Client: The target is an antitoxin Xre/MbcA/ParS-like toxin-binding domain-containing protein from Burkholderiaceae: MAKAHDSGKTPLSAQDEVPAEVMEALVALVQRMVAESGDPIGFDARQWLNRWLRGPVPALGGRLPVEFLHTPDGVVQITRILAGMQTGAYQ

The starting binder is an antibody Fv: VH: EVQLQESGPGLVQPSQSLSITCTVSGFSLTTDAVHWVRQSPGKGLEWLGVITGVDLIVYNAAFISRLSISKDNSKSQVFFKMNSLQTNDTAIYFCVRGSYDNFILDYWGQGTLVTVSA VL: DVLMTQTPLSLPVSLGDQASISCRSSQTLLTSSGKTNLEWYLQKPGQSPKLLIYKVSNRFSGVPDRFSGSGSGTDFTLKISRVEAADLGVYYCFQHTFYPPTFGGGTKLEIK

This is the structural model for those sequences.
């Protein structure tokens, strides 16, 4: 259920907007990871990612990943955290 | 106090499926990951897969074709299913909490022995 | 998969001895973020594994300071400064820098 649907609303802050190009790159990454090592049937990568970007992450000191997506360095950092989820390598 | 406990059938016939339930307490399945690890004389300790607090599932590639992990957050239960068992799948099966980066395996269940009789 | 080779396979000791256990990985375990995802576990007879050391050198809560971990890259060591009866069992290293995570084959610490 949580993988397929996201009923959450974007906060009003401009920092919570995700540039479309960045979002599509992150969606493609998550789709690839789940296809390679996860359970892809019924998985909605975009819905999952919208929810994940807006939840606290320990590797970020409890901050939200969406807060980091407005700078190139922040995008690199979030991409590394996502790519490392198969092992915890970048956390 | 963090606890994990496996509950499974003990004895399985070849080609049948194995189902194990891990019941957890002292932590939330929405924050911490639960891993599955098995131990056998022939292969030692083998990591099988994980379901994370953010509902991402990762399987070991060697088992991905016959392994399914799921959970019920409200019941504090994680479910492990493996199909097409053979005698070399005889092992002690553990559920394990992953904390911090989801992969610090800090608390292990007692394990449940699964014997696949020829 | 990353192969984790532990030596020795069996380590006979007298109580009070220093013990040293080696773990070697087939690839460097250092991540681009500068972290090394290597843990040590002890499994006493009839028990589940218990975490001793995480990320090479950090002692888990309640683990005595006679346990120390060190190493980098591909070579890691667990040392026990004065072996006690409670330390006997099988020691495993575990890497999770690379998918899939893998365990070493174990080193049995036993009395001479």
């Amino acid at each position: 259920m949580a993988k397929a649907h996201d009923s959450g609303k974007t906060p009003l802050s401009a920092q919570d907007e995700v540039p479309a190009e960045v979002m599509e790159a992150l969606v493609a990454l998550v789709q690839r990871m789940v296809a390679e090592s996860g359970d892809p049937i019924g998985f909605d990568a975009r819905q999952w990612l919208n929810r994940w970007l807006r939840g606290p992450v320990p590797a970020l000191g409890g901050r939200l990943p969406v807060e980091f997506l407005h700078t190139p360095d922040g995008v690199v950092q979030i991409t590394r955290i996502l790519a490392g989820m198969q092992t915890g390598a970048y956390q | 106090e963090v606890q994990l406990q496996e509950s499974g059938p003990g004895l399985v016939q070849p080609s049948q499926s194995l189902s194990i339930t891990c019941t957890v307490s002292g932590f939330s399945l929405t924050t911490d990951a639960v891993h599955w690890v098995r131990q056998s004389p022939g292969k030692g300790l083998e990591w099988l897969g994980v379901i994370t607090g953010v509902d991402l599932i990762v399987y070991n590639a060697a088992f991905i074709s016959r392994l399914s992990i799921s959970k019920d957050n409200s019941k504090s239960q994680v479910f492990f299913k493996m199909n097409s068992l053979q005698t070399n799948d005889t092992a002690i099966y553990f559920c394990v909490r992953g904390s911090y980066d989801n992969f610090i395996l800090d608390y292990w269940g007692q394990g449940t022995l699964v014997t696949v009789s020829a | 998969d990353v192969l984790m080779t532990q030596t020795p396979l069996s380590l006979p000791v007298s109580l009070g001895d220093q013990a040293s256990i080696s773990c070697r990985s087939s690839q460097t375990l250092l991540t681009s973020s500068g972290k090394t995802n290597l843990e040590w576990y002890l499994q006493k007879p009839g028990q589940s594994p218990k975490l001793l050391i995480y990320k090479v050198s950090n002692r888990f809560s309640g683990v005595p300071d006679r346990f120390s971990g060190s190493g980098s890259g591909t070579d890691f060591t667990l040392k026990i400064s004065r072996v006690e009866a409670a330390d006997l069992g099988v020691y495993y290293c575990f890497q999770h820098t690379f998918y899939p995570p893998t365990f070493g084959g174990g080193t049995k610490l036993e009395i001479k």

Where do they meet?

Consultant: The heavy chain (HC) lays CDR-H2 against target Ser37 to Asp39 and a hydrophobic patch of Phe43, Trp48, Trp52 and Met85. CDR-H3 and the light chain (LC) meet target Gln86 to Gln91. Numbering is sequential along each chain, and residues without HC or LC are the target's. All structures and outcomes here are computed, with no experimental check.

Client: Is binding diminished by HC Asp55 to Lys, HC Ile57 to Leu and LC Ser32 to Gly?

Consultant: Yes, greatly, in the prediction, with no reliable pose. All three originally just graze the target. Lysine near Arg51 might be repelled, but swaps made together can't be judged separately. The start remains the parent sequence, which changes only when a step improves on it.

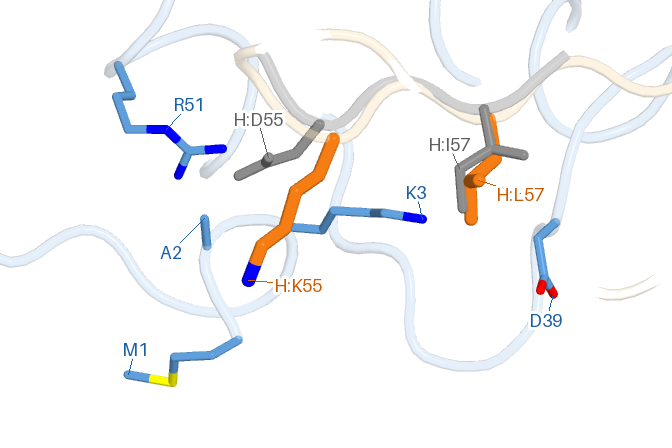
HC Asp55 to Lys and HC Ile57 to Leu overlaid on the parent pose, with old side chains gray, new ones orange, and target residues, including Asp39 and Arg51, blue. Dashes in these pictures mark polar contacts in a single prediction; the text counts only contacts that most of the models share.

Client: Should HC Ile57 to Lys with LC Phe98 to Ile bind worse than the parent sequence?

Consultant: No, it is predicted to bind better, and both swaps carry forward. HC Ile57 only brushes Asp39, whereas the positive lysine forms a salt bridge with it, a plausible source of the gain. LC position 98 hardly meets Thr87 either way.

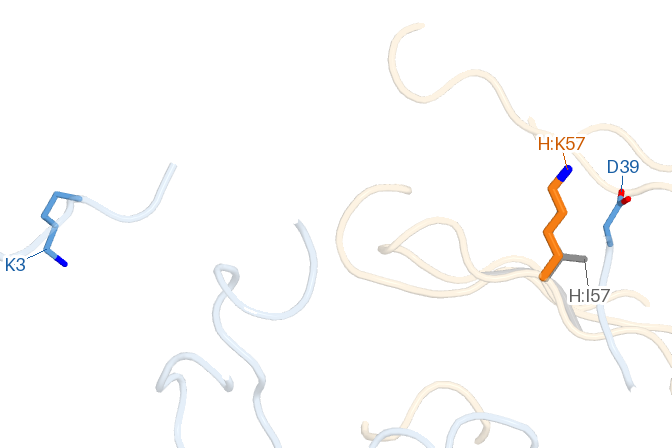
HC Ile57 to Lys beside target Lys3 and Asp39.

Client: Assume HC Val58 to Ile, LC Asn37 to Ser and LC His96 to Ser. Does predicted binding drop?

Consultant: Yes, it is predicted to drop. HC position 58 still rests on Gln86, but LC position 37 loses its hydrogen bond to Gly88, and LC position 96 trades its Thr87 bonds for a backbone bond to Gly88. The HC Lys57 salt bridge also disappears.

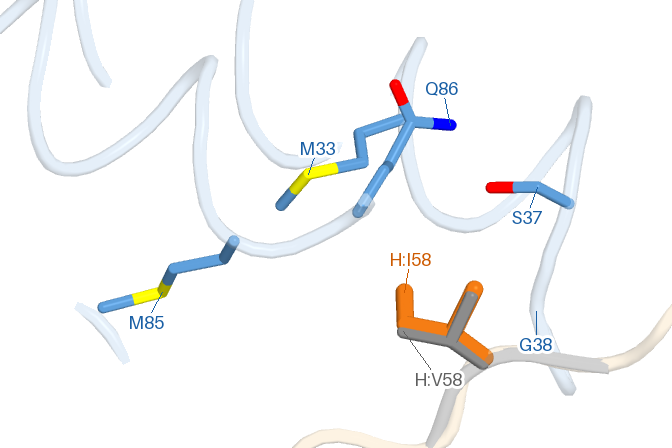
HC Val58 to Ile near target Ser37, Met85 and Gln86.

Client: Do HC Val58 to Gln and LC His96 to Leu diminish binding?

Consultant: Yes, modelled binding falls steeply, and no convincing pose emerges. Leucine cannot reproduce histidine's side-chain hydrogen bond to the Thr87 backbone, and glutamine may fit poorly where compact valine meets Gln86.

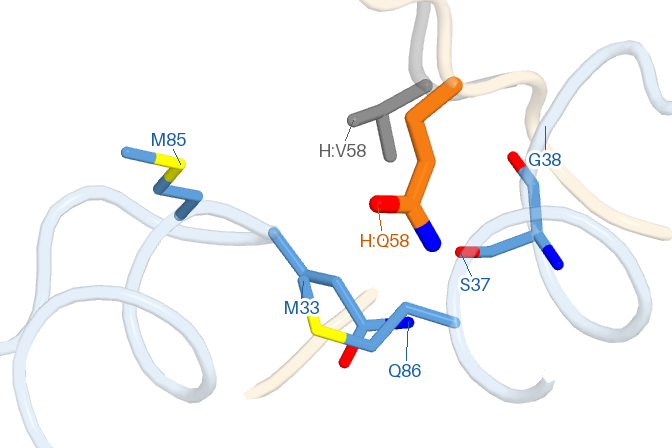
HC Val58 to Gln overlaid on the parent pose near target Ser37 and Gln86.

Client: Would HC Phe103 to Tyr with LC Tyr99 to Thr bind worse?

Consultant: Yes, far worse by prediction, with no dependable pose. HC Phe103 lies along Gln86 to Gly88, and LC Tyr99 against Ser37. Burying a hydroxyl at the first position or removing the ring at the second could spoil that packing.

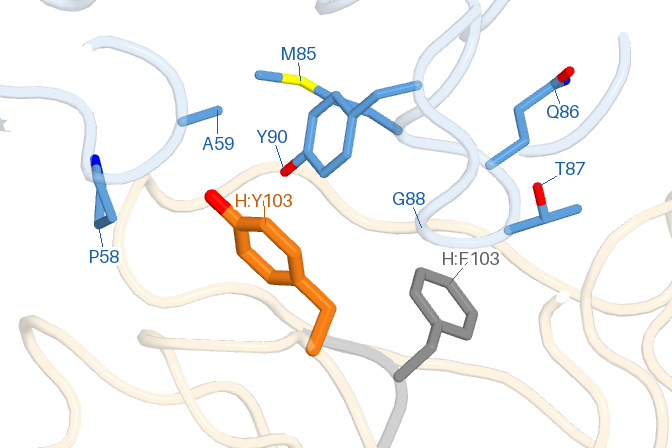
HC Phe103 to Tyr overlaid on the parent pose near target Gln86, Thr87 and Gly88.

Client: Suppose HC Asp55 to Phe and LC His96 to Tyr. Does binding drop?

Consultant: Yes, it is expected to drop sharply, leaving the placement uncertain. Tyrosine may be too large where histidine bonds to Thr87, while phenylalanine removes a negative charge near Arg51.

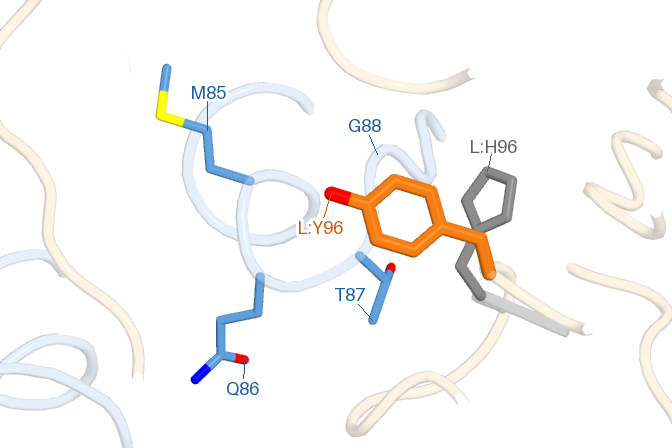
LC His96 to Tyr overlaid on the parent pose near target Met85 to Gly88.

Client: Is binding diminished with LC Asn37 to Tyr and LC Ile98 to Phe?

Consultant: Yes, severely in the prediction, which finds no trustworthy pose. The phenylalanine restores a starting residue with little target contact. The tyrosine replaces a small amide bonded to the Gly88 backbone, so crowding is one possibility.

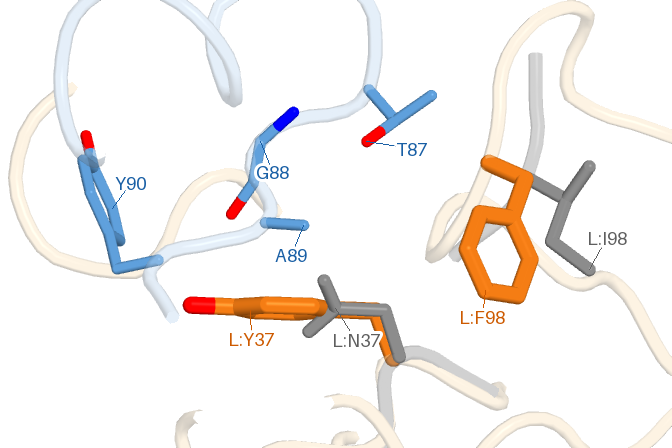
LC Asn37 to Tyr and LC Ile98 to Phe overlaid on the parent pose near target Thr87 to Tyr90.

Client: Should LC Asn37 to Ser with LC His96 to Lys bind worse?

Consultant: Yes, it is predicted to be worse than the parent sequence. Their side-chain hydrogen bonds to Gly88 and Thr87 vanish, though the lysine's backbone still bonds to Thr87. HC Tyr59 also loses its bond to Asp39. New packing against Phe43, Pro58 and Ala89 apparently cannot compensate.

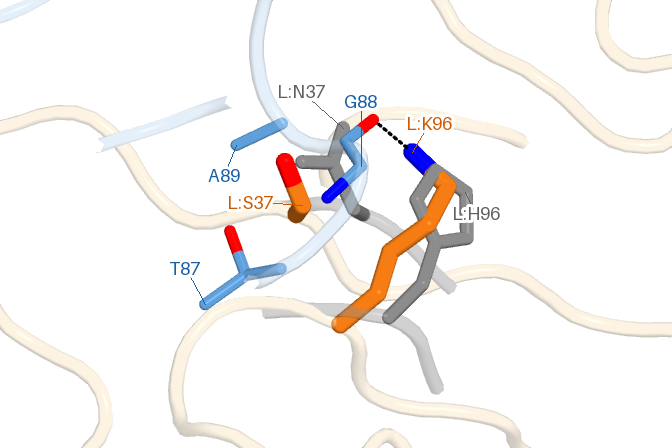
LC His96 to Lys and LC Asn37 to Ser beside target Thr87 to Ala89.

Client: Assume HC Ile104 to Gly and LC Ser33 to Asn. Is a drop predicted?

Consultant: Yes, a large one, without a reliable pose. Neither parent residue touches the target consistently, so contacts don't explain it. Glycine might loosen CDR-H3.

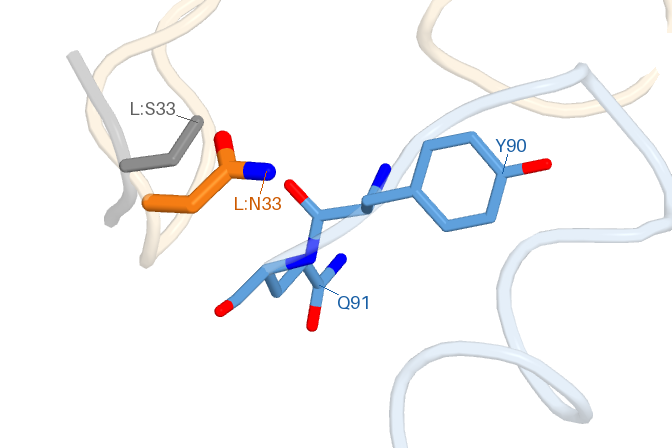
LC Ser33 to Asn overlaid on the parent pose near target Tyr90 and Gln91.

Client: Do HC Phe103 to Trp and LC Ser33 to Val diminish binding?

Consultant: No, predicted binding is enhanced, and both join the parent sequence. The larger ring keeps the contacts along Gln86 to Gly88 and reaches Met85, while valine brings CDR-L1 lightly against Arg80 and Tyr90. HC Leu56 also gains packing on Phe43, and HC Tyr100 on Pro58. Broader nonpolar contact may explain the improvement.

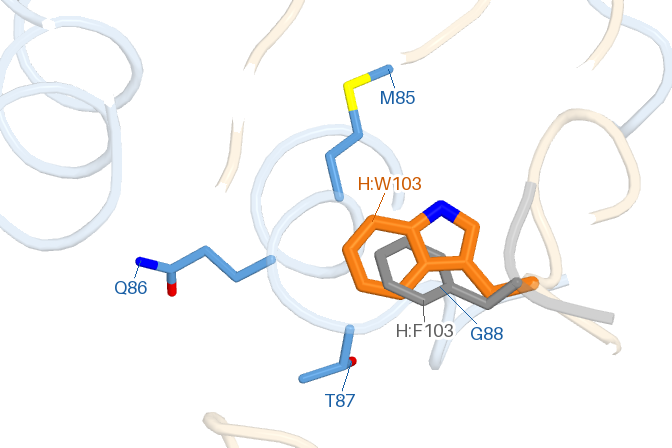
HC Phe103 to Trp beside target Met85 to Gly88.

Client: Would HC Ser99 to Gln, LC Lys55 to Ile and LC Pro100 to Thr bind worse?

Consultant: No, better binding is expected, so all three carry forward. In CDR-L2, lysine skims Gln91, whereas isoleucine settles against Tyr90, whose ring suits a hydrophobic partner. The other two positions make no lasting target contact, but could act indirectly. LC Tyr99 picks up Gln86, while HC Val58, HC Tyr100 and HC Trp103 lose packing on Gln86, Pro58 and Met85, respectively.

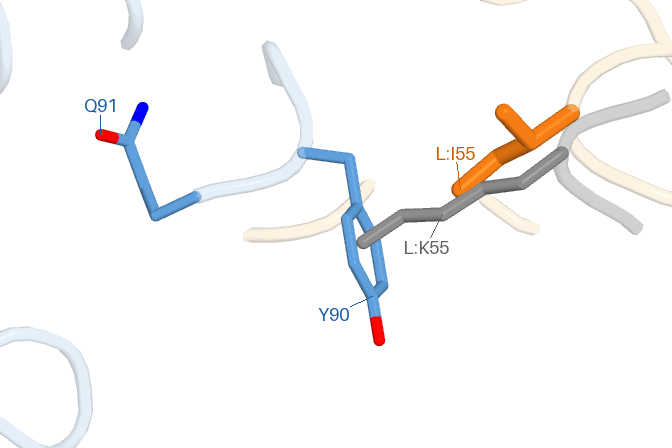
LC Lys55 to Ile beside target Tyr90 and Gln91.

Client: Suppose HC Tyr59 to Leu and LC Lys35 to Tyr. Does binding fall?

Consultant: Yes, computed binding falls a long way, with no clear pose. HC Tyr59 bonds to Ser37 through its backbone, covers Gly38 and hydrogen-bonds to Asp39; leucine lacks its ring and hydroxyl. Replacing flexible LC Lys35 could also disturb packing on Tyr90.

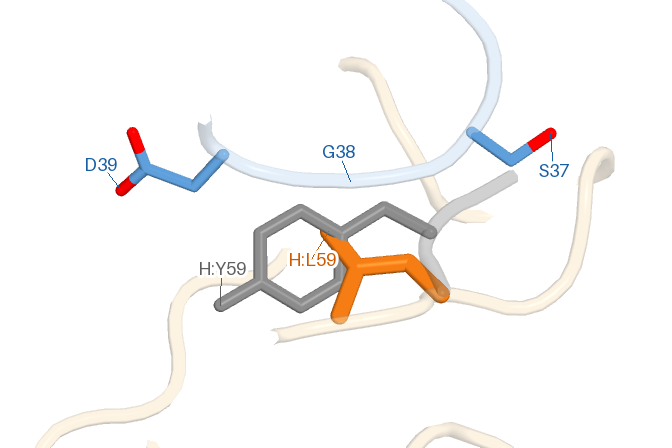
HC Tyr59 to Leu with target Ser37, Gly38 and Asp39.

Client: Is binding diminished by HC Tyr59 to Arg and LC His96 to Tyr?

Consultant: Yes, greatly, and the predicted pose changes. Their contacts with Ser37 to Asp39 and Thr87 give way to arginine brushing Glu21 and tyrosine resting on Pro72. That suggests the original anchoring is lost.

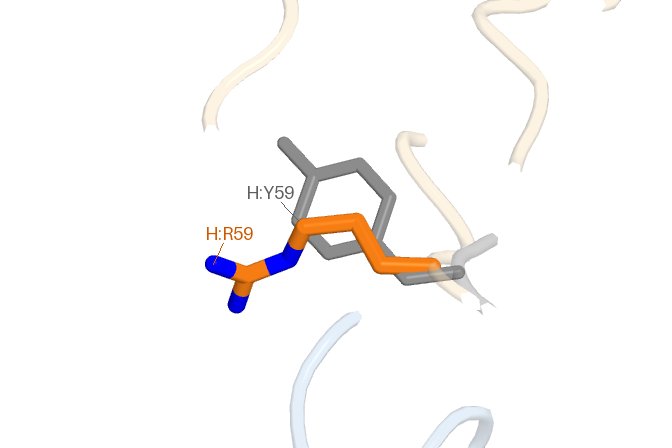
HC Tyr59 to Arg, with the parent binder overlaid on the new pose.

Client: Should HC Asp55 to Phe with HC Asn102 to Gln bind worse?

Consultant: Yes, much worse in the prediction, with no credible pose. HC Asn102 lies against Tyr90, where a longer amide may not fit. Losing the acid near Arg51 could matter too.

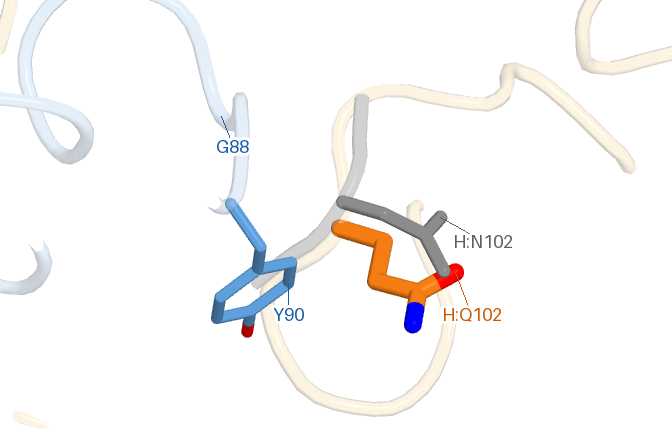
HC Asn102 to Gln with target Gly88 and Tyr90.

Client: Assume HC Tyr100 to Phe and HC Asn102 to Gln. Does binding drop?

Consultant: Yes, it is predicted to drop heavily. HC position 100 loses its faint touch on Pro58, and glutamine only grazes Tyr90 where asparagine packs against it. Even conservative swaps seem able to upset this loop's fit.

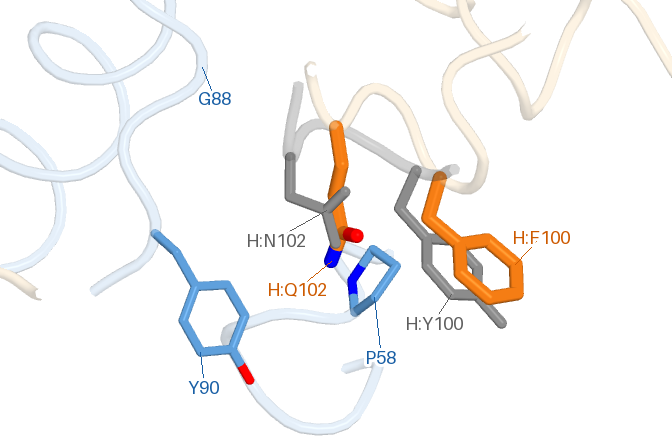
HC Asn102 to Gln and HC Tyr100 to Phe with target Pro58, Gly88 and Tyr90.

Client: Do HC Asp101 to Ser, LC Ile55 to Tyr and LC Tyr99 to Phe diminish binding?

Consultant: Yes, modelled binding is far weaker, and the binder moves. HC position 101 brushes Val76 instead of Gly88, LC position 55 loses Tyr90, and LC position 99 leaves Ser37 and Gln86 for Val22, His70 to Pro72, and Val75. New contacts elsewhere need not mean a better design.

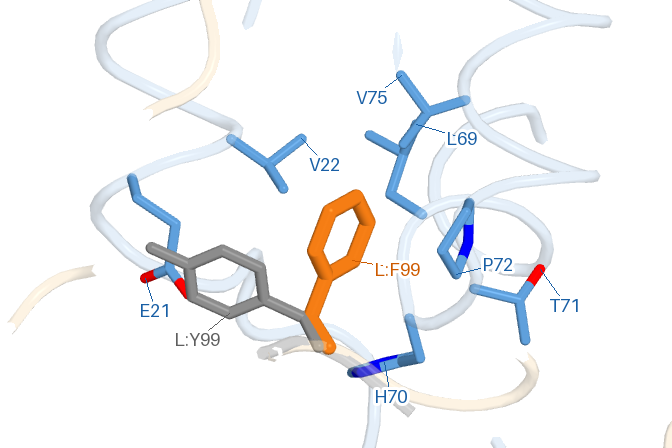
LC Tyr99 to Phe near target Val22, His70 and Pro72, with the parent binder overlaid on the new pose.

Client: Which design is best overall?

Consultant: The one carrying HC Ile57 to Lys, HC Ser99 to Gln, HC Phe103 to Trp, LC Ser33 to Val, LC Lys55 to Ile, LC Phe98 to Ile and LC Pro100 to Thr. Its interface is confidently modelled, and it is predicted to bind far better than the start: VH: EVQLQESGPGLVQPSQSLSITCTVSGFSLTTDAVHWVRQSPGKGLEWLGVITGVDLKVYNAAFISRLSISKDNSKSQVFFKMNSLQTNDTAIYFCVRGQYDNWILDYWGQGTLVTVSA VL: DVLMTQTPLSLPVSLGDQASISCRSSQTLLTSVGKTNLEWYLQKPGQSPKLLIYIVSNRFSGVPDRFSGSGSGTDFTLKISRVEAADLGVYYCFQHTIYTPTFGGGTKLEIK

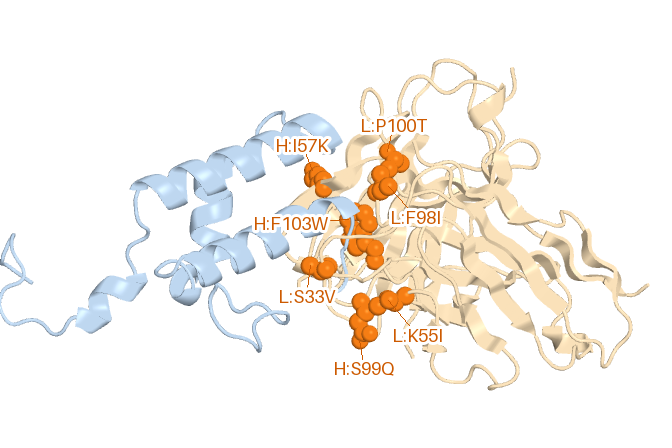
The final complex, with the target pale blue, the binder pale orange and changed side chains as orange spheres.

Client: What does this target want from a binder?

Consultant: The predictions favor nonpolar HC Val54 and HC Leu56 on the Trp48 patch, with positive HC Lys57 and hydrogen-bonding HC Tyr59 at Asp39. Along Gln86 to Gly88, they favor the large rings of HC Trp103 and LC Tyr99. LC His96 and LC Asn37 supply polar side chains for the backbone at Thr87 and, in the final design, Tyr90. Hydrophobic LC Ile55 and HC Ile104 surround Tyr90, alongside compact HC Asn102 and LC Lys35, while LC Val33 meets Arg80.

No swap appears alone, so individual credit remains an inference. Still, the predictions argue against replacing LC His96, LC Asn37, LC Tyr99 or HC Tyr59, lengthening HC Asn102, or removing the acid at HC Asp55.